Scientist: What surface of the target does this minibinder cover?

Colleague: The target is a SmpA/OmlA domain-containing lipoprotein from an unclassified Hymenobacter. The binder covers strands and loops near its C-terminus, a neighbouring acidic patch, and part of its hydrophobic N-terminal helix. All structures and binding effects here are computed, not measured.

Scientist: The target sequence is: MAYRFVFAFVMLSTFLLSGCGHGISTIAGFDAAAWRQDAFACQDQRRAQLAALDKGRDELYGARTAAVEQLLGRPDRLELSTQTEKVYFYYVQPGAQCAPNRPTGNGAQVMLRFDPLGRVSEVIIPTAAVQ

The starting binder, our initial template, is: LYHIISRILEEIRREIEYVRREVEEVRRRGGREANRKKYKELLEIGHELFGEARALARILRAAGPSPEAERLIRRIHRLFEMIRQLFRAMREL

Modelled complex:
Amino acid sequence: MAYRFVFAFVMLSTFLLSGCGHGISTIAGFDAAAWRQDAFACQDQRRAQLAALDKGRDELYGARTAAVEQLLGRPDRLELSTQTEKVYFYYVQPGAQCAPNRPTGNGAQVMLRFDPLGRVSEVIIPTAAVQ
Amino acid sequence: LYHIISRILEEIRREIEYVRREVEEVRRRGGREANRKKYKELLEIGHELFGEARALARILRAAGPSPEAERLIRRIHRLFEMIRQLFRAMREL
């Protein structure tokens, strides 16, 4: 019990020094503008970004949808899971989804799962697809 | 610097184990529907743990590369994985 209060106090001081809000800091080596401009990955501008996104994945945990969309843009696919959890998917390379009728592609995707508090709780980045 | 961070990482690890035990207790007591307030509390603690681990990683990256920083960053990445497993377990409640 005492550990929680002391621990929270120390970490609160650190948060104040790190800045404010739930925004995502700049991710080193990640060109967010190029990522956002290539919705559905059909211009192949996302594949080169995966290594940097993976190295910076710590920044994604706990982020809310607004911060994620500011960084990555609108999701290429959105799923609602049981109990109203959102799951965002971003294609990482060209595929079937690039046809005019936007069929669902089966290629590699970044997945961000939001928990019932609306914050990122799981991140899957398909680094094996960067070939 | 590295000594202090190492001690904080051990405290985070102990708190992760505490939350893990609380998740199992919620499962035994009828899951999230029978324990909605406790369930929300555990989610909030899980996000505090992510935030603490992320803050330490930011400090280590700002300190520059070194063998000590790399070892501590690997410990932090293992903590992120453990916290992710807590959220997976909570999702299944």

What does E44F/F50K/R91W do?

Colleague: Predicted affinity falls sharply, and the complex cannot be placed reliably. In the template, binder Phe50 rests against target Tyr61, Arg91 forms a salt bridge with target Glu122, and Glu44 grazes target Leu117. Losing the aromatic packing or the charge pair could be responsible.

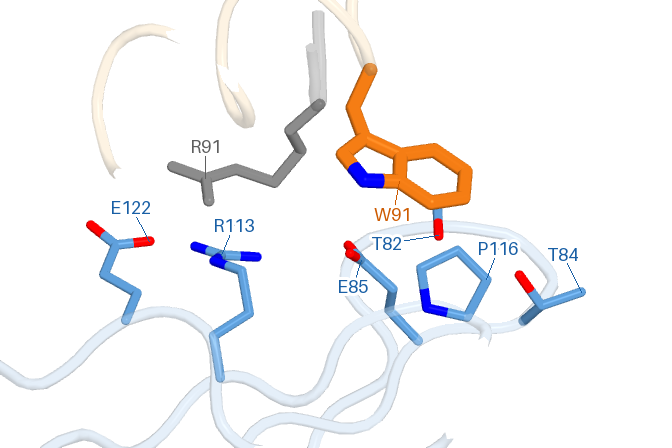
R91W near target Glu85, Arg113 and Glu122, with the old side chain gray, the new one orange and target residues blue. Dashes in these pictures mark polar contacts in a single prediction; the text goes by what most predictions agree on, which may be fewer bonds.

Scientist: How about Y18W/E41D/A57V?

Colleague: Predicted binding is essentially unchanged, so the template stays. Tryptophan in the binder's first helix reaches target Met1, with no evident benefit. Binder position 41 stays clear of the target, and valine at 57 only brushes target Asp58, as alanine does.

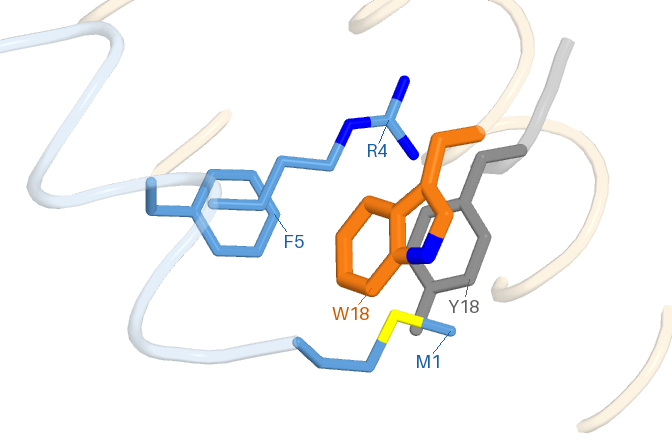
Y18W beside target Met1, Arg4 and Phe5.

Scientist: And E15L/L43P/R54I?

Colleague: It is a far poorer predicted binder, with no dependable binding mode. Leu43, in the binder's second helix, normally lies against target Pro116 and Leu117, and proline could distort that helix. Isoleucine also cannot replace the hydrogen bond from binder Arg54 to the backbone of target Tyr61.

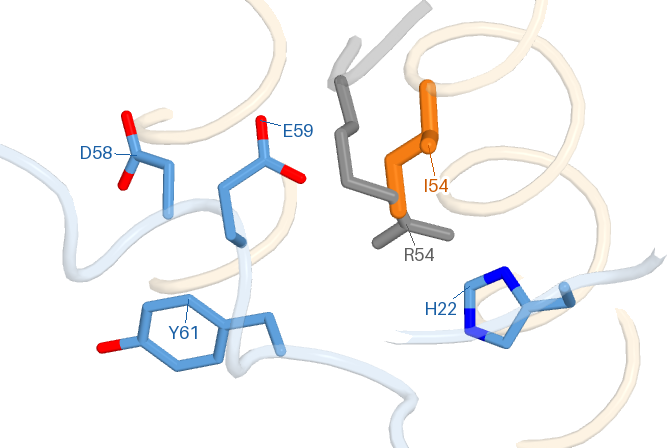
R54I with target Asp58, Glu59 and Tyr61.

Scientist: What happens with L43H/R61Y?

Colleague: The pair is predicted to destabilize the complex severely, leaving its arrangement uncertain. Histidine brings polarity to leucine's hydrophobic contact, while tyrosine gives up the salt bridge between binder Arg61 and target Asp58. Either might matter.

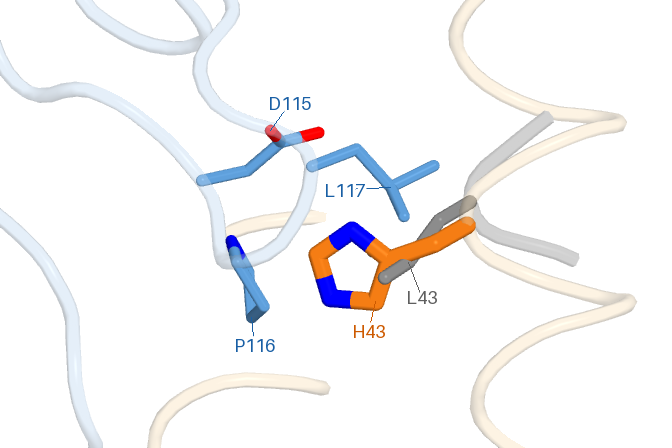
L43H by target Asp115, Pro116 and Leu117.

Scientist: And L43M/E48T?

Colleague: Predicted affinity falls. Methionine keeps leucine's partners and adds target Asp115, while threonine loses a faint contact with target Arg4. Binder Arg32 also stops packing against target Gln83. Methionine's flexibility may carry a cost, but the contacts give no clear answer.

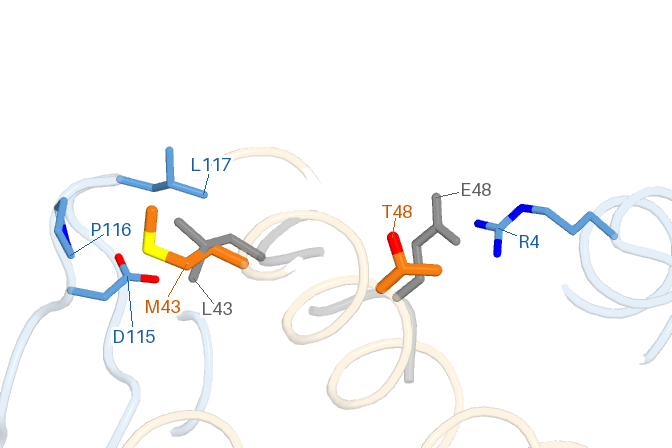
L43M/E48T with target Arg4, Asp115, Pro116 and Leu117.

Scientist: What about L43S/G51N/E52W?

Colleague: This candidate is predicted to weaken binding greatly. Serine trades leucine's packing for a hydrogen bond to target Asp115. At the target's N-terminal helix, asparagine meets Phe15, and tryptophan keeps Met11 but loses Phe7. The binder shifts, and its Arg84 swaps target Glu122 for Asp58. The new contacts apparently fail to repay the lost ones.

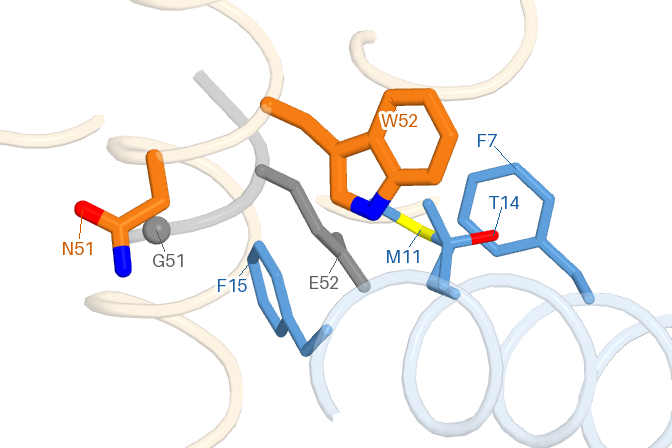
G51N/E52W near target Phe7, Met11 and Phe15.

Scientist: How does L43I/G51A fare?

Colleague: It is a poorer predicted binder. Isoleucine touches the same target residues as leucine, and alanine, like glycine, makes no lasting contact. The binder does move, perhaps because isoleucine branches closer to the backbone, though the contacts alone don't explain the loss.

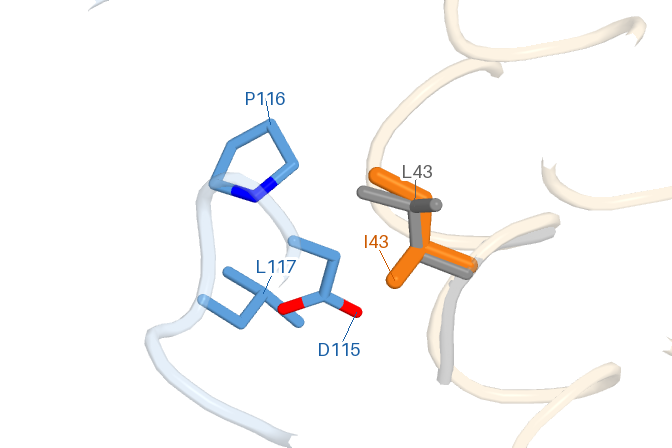
L43I against target Pro116 and Leu117.

Scientist: And H47Q/F50V/F80R?

Colleague: Predicted affinity drops steeply, with no trustworthy docking. Binder His47 ordinarily hydrogen-bonds to target Asp115 and leans on target Arg119, while binder Phe50 and Phe80 both contact target Tyr61. Removing these rings together probably strips the centre of the interface.

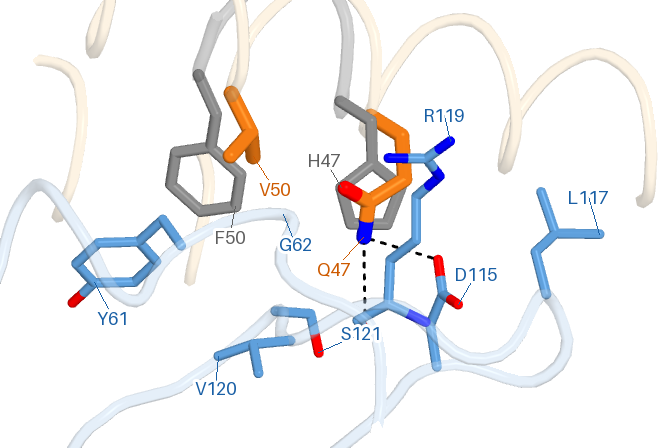
H47Q/F50V among target Tyr61, Asp115 and Arg119.

Scientist: What comes of F50I/R58Y/H77R?

Colleague: They are predicted to destabilize the complex. Isoleucine still reaches target Tyr61, but tyrosine forfeits binder Arg58's hydrogen bond to target Ser25 and salt bridge to target Glu59. The new Arg77 finds no partner. The binder repositions and its Arg54 pairs with Glu59 instead, seemingly without making up the loss.

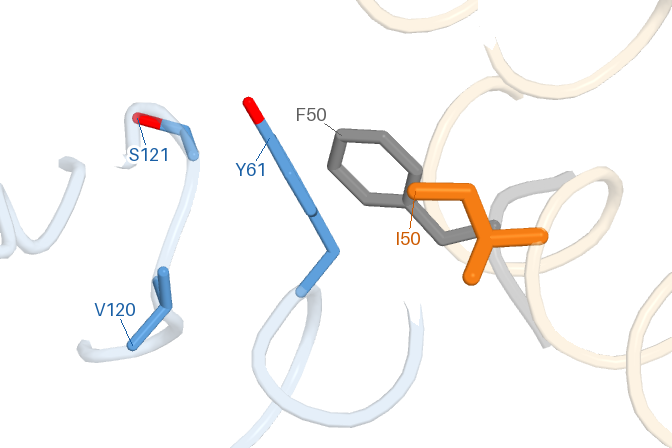
F50I near target Tyr61, Val120 and Ser121.

Scientist: And A57V/R91Y?

Colleague: Binding is predicted to weaken. Valine still just grazes target Asp58. Tyrosine, in the binder's third helix, contacts target Ser81, Glu85 and Arg113 but loses the salt bridge to Glu122, and the binder shifts. Since A57V appears in the earlier neutral candidate, the lost charge pair is the likelier cause.

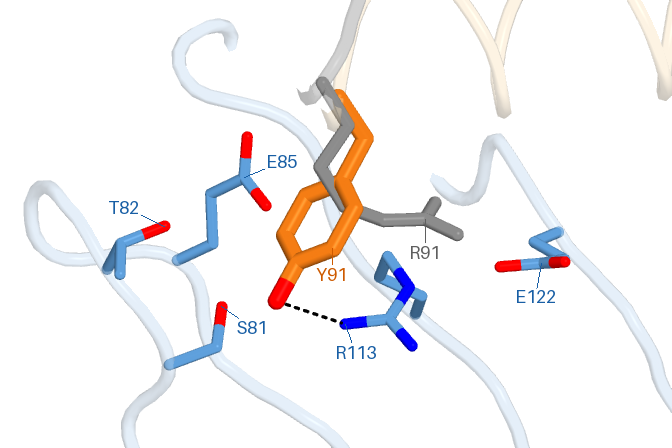
R91Y with target Ser81, Glu85, Arg113 and Glu122.

Scientist: What does L43G/R91M give?

Colleague: A much poorer predicted binder, whose placement is unresolved. Glycine has no side chain to cover target Pro116 and Leu117, and tends to loosen helices. Methionine approaches arginine's length but has no charge to offer target Glu122.

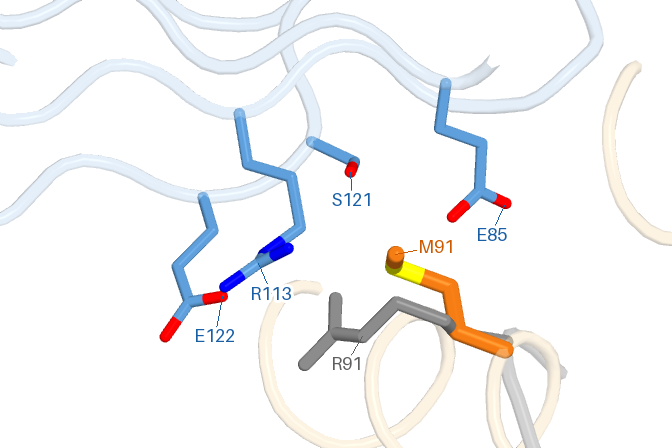
R91M beside target Arg113 and Glu122.

Scientist: What about K40E/E52K?

Colleague: Predicted affinity rises, and this becomes the template. Glutamate at binder position 40 keeps the contact with target Leu117, while lysine at 52 retains target Phe7 but loses Met11. As the binder shifts, its Arg32 pairs with target Glu85 and its Phe50 reaches target Asp58, though its Phe80 leaves target Tyr61. The gain may come from this reseating, and neither edit can be credited alone.

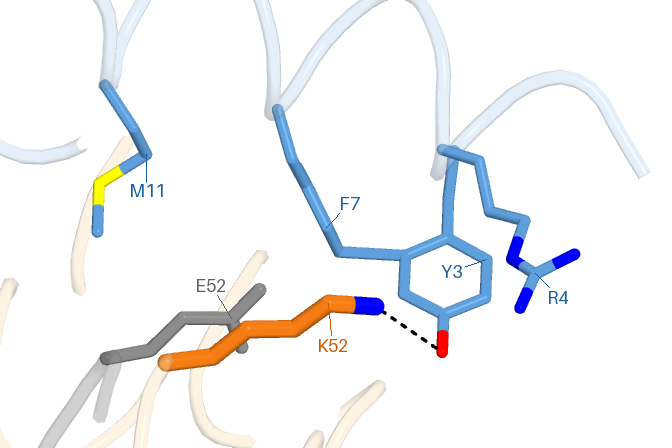
E52K near target Arg4, Phe7 and Met11.

Scientist: And E11M/E44P/R54Y?

Colleague: These are predicted to destabilize the complex badly, and no convincing arrangement emerges. In the template, binder Glu11 touches target Phe7, Glu44 touches target Leu117, and Arg54 hydrogen-bonds to the backbone of target Asp58. Proline probably disrupts the second helix, and tyrosine may suit the acidic patch less than arginine does.

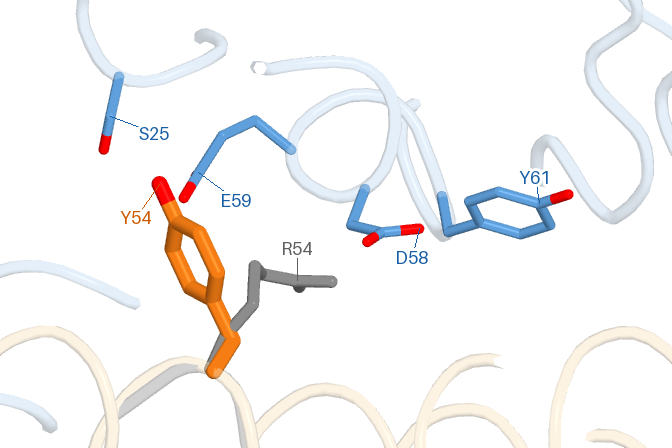
R54Y overlaid on the template's pose, near target Asp58, Glu59 and Tyr61.

Scientist: How does E15D/F80M do?

Colleague: It is a better predicted binder, so both edits carry forward. Binder position 15 has no persistent target contact before or after, and methionine lies against target Asp58 just as phenylalanine does. The contacts leave this gain unexplained.

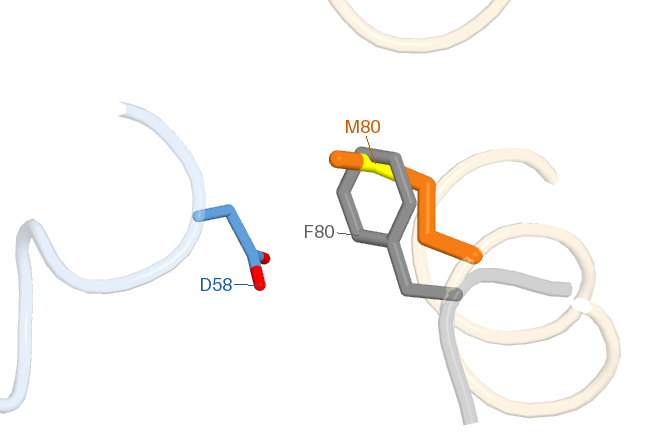
F80M next to target Asp58.

Scientist: And H47Y/L56R/F87P?

Colleague: Predicted affinity plunges, and the binder's position becomes unclear. Tyrosine may be too large to reproduce histidine's hydrogen bond to target Asp115. Proline removes the ring that covers target Tyr61 and Ser121, and could kink the binder's third helix. Binder Leu56 has no stable target contact to lose.

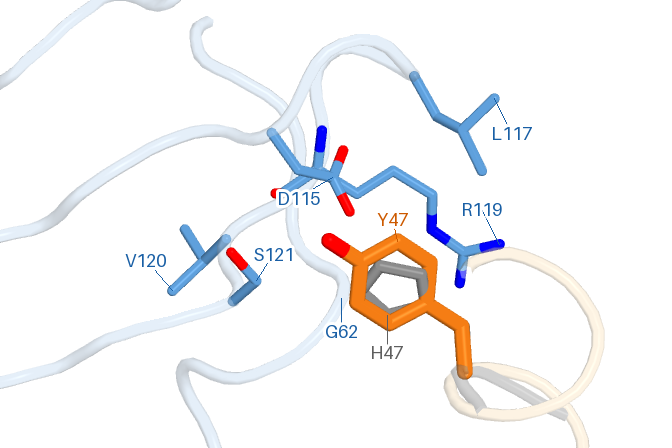
H47Y superimposed on the template's pose, near target Asp115, Arg119 and Ser121.

Scientist: What happens with D15E/K52E/A57R?

Colleague: The candidate is predicted to strengthen binding and becomes the template. Where alanine makes no contact, binder Arg57 lies against target Asp58 and forms a salt bridge with it. The other edits restore the original glutamates, which only skim the target's N-terminal helix. Binder Glu44 also gains a salt bridge to target Arg119. Arg57 is a plausible contributor, though its effect isn't isolated.

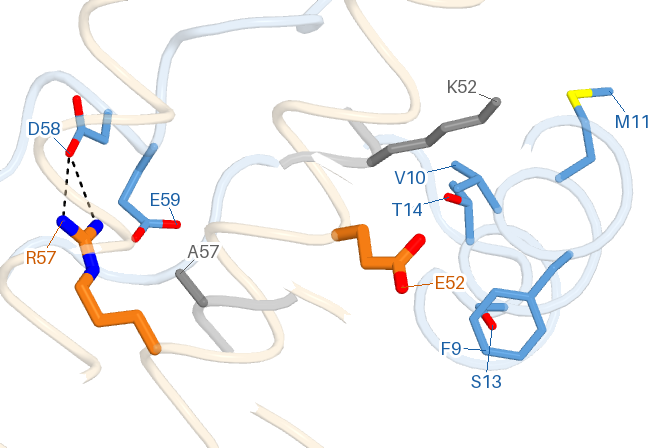
K52E/A57R with target Val10, Asp58 and Glu59.

Scientist: And E15L/L43N?

Colleague: Predicted affinity falls. The new Leu15 reaches target Phe7, and binder Glu33 gains a hydrogen bond to target Gln83. Asparagine, however, keeps target Asp115 and Leu117 while losing Pro116, plausibly because it is too polar for that spot.

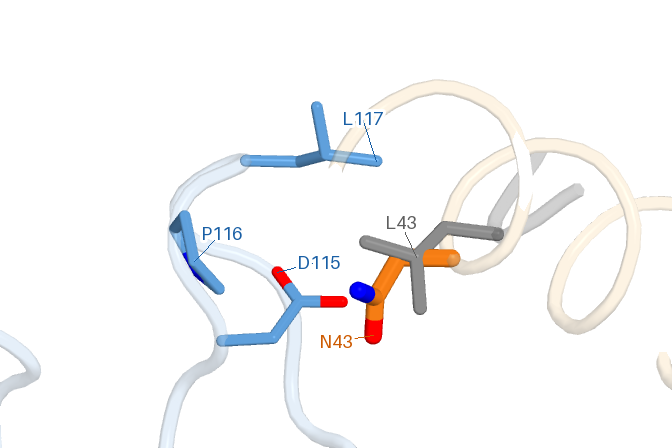
L43N beside target Asp115, Pro116 and Leu117.

Scientist: Which design comes out best overall?

Colleague: The template produced by D15E/K52E/A57R, whose net difference from the start is K40E/A57R/F80M. It is a far better predicted binder than the starting design, with a confidently modelled interface.

Its sequence is: LYHIISRILEEIRREIEYVRREVEEVRRRGGREANRKKYEELLEIGHELFGEARALRRILRAAGPSPEAERLIRRIHRLMEMIRQLFRAMREL

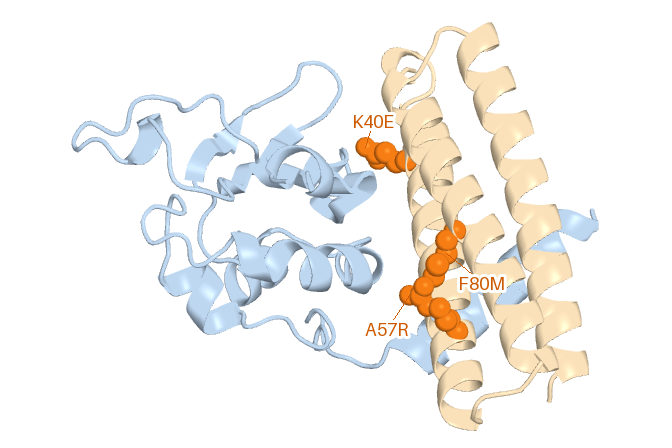
The final complex, with the target pale blue, the binder pale orange and side chains that differ from the start as orange spheres.

Scientist: So what does this target want from a binder?

Colleague: The predictions favor arginines at binder positions 54, 57 and 58 facing the target's acidic Asp58 and Glu59, supported by binder Arg84, with Arg91 reaching target Glu122. They favor phenylalanines at binder positions 50 and 87 against target Tyr61, histidine at 47 bonding to target Asp115, and glutamate at 44 opposite target Arg119. Leucine at 43 suits target Pro116 and Leu117: every candidate replacing it fares worse, even with another hydrophobic residue.

Because the edits come in groups, these individual preferences are inferences. The predictions argue against prolines within the binding helices, small or polar residues at 43, and trading the arginines at 54, 58 or 91 for uncharged side chains.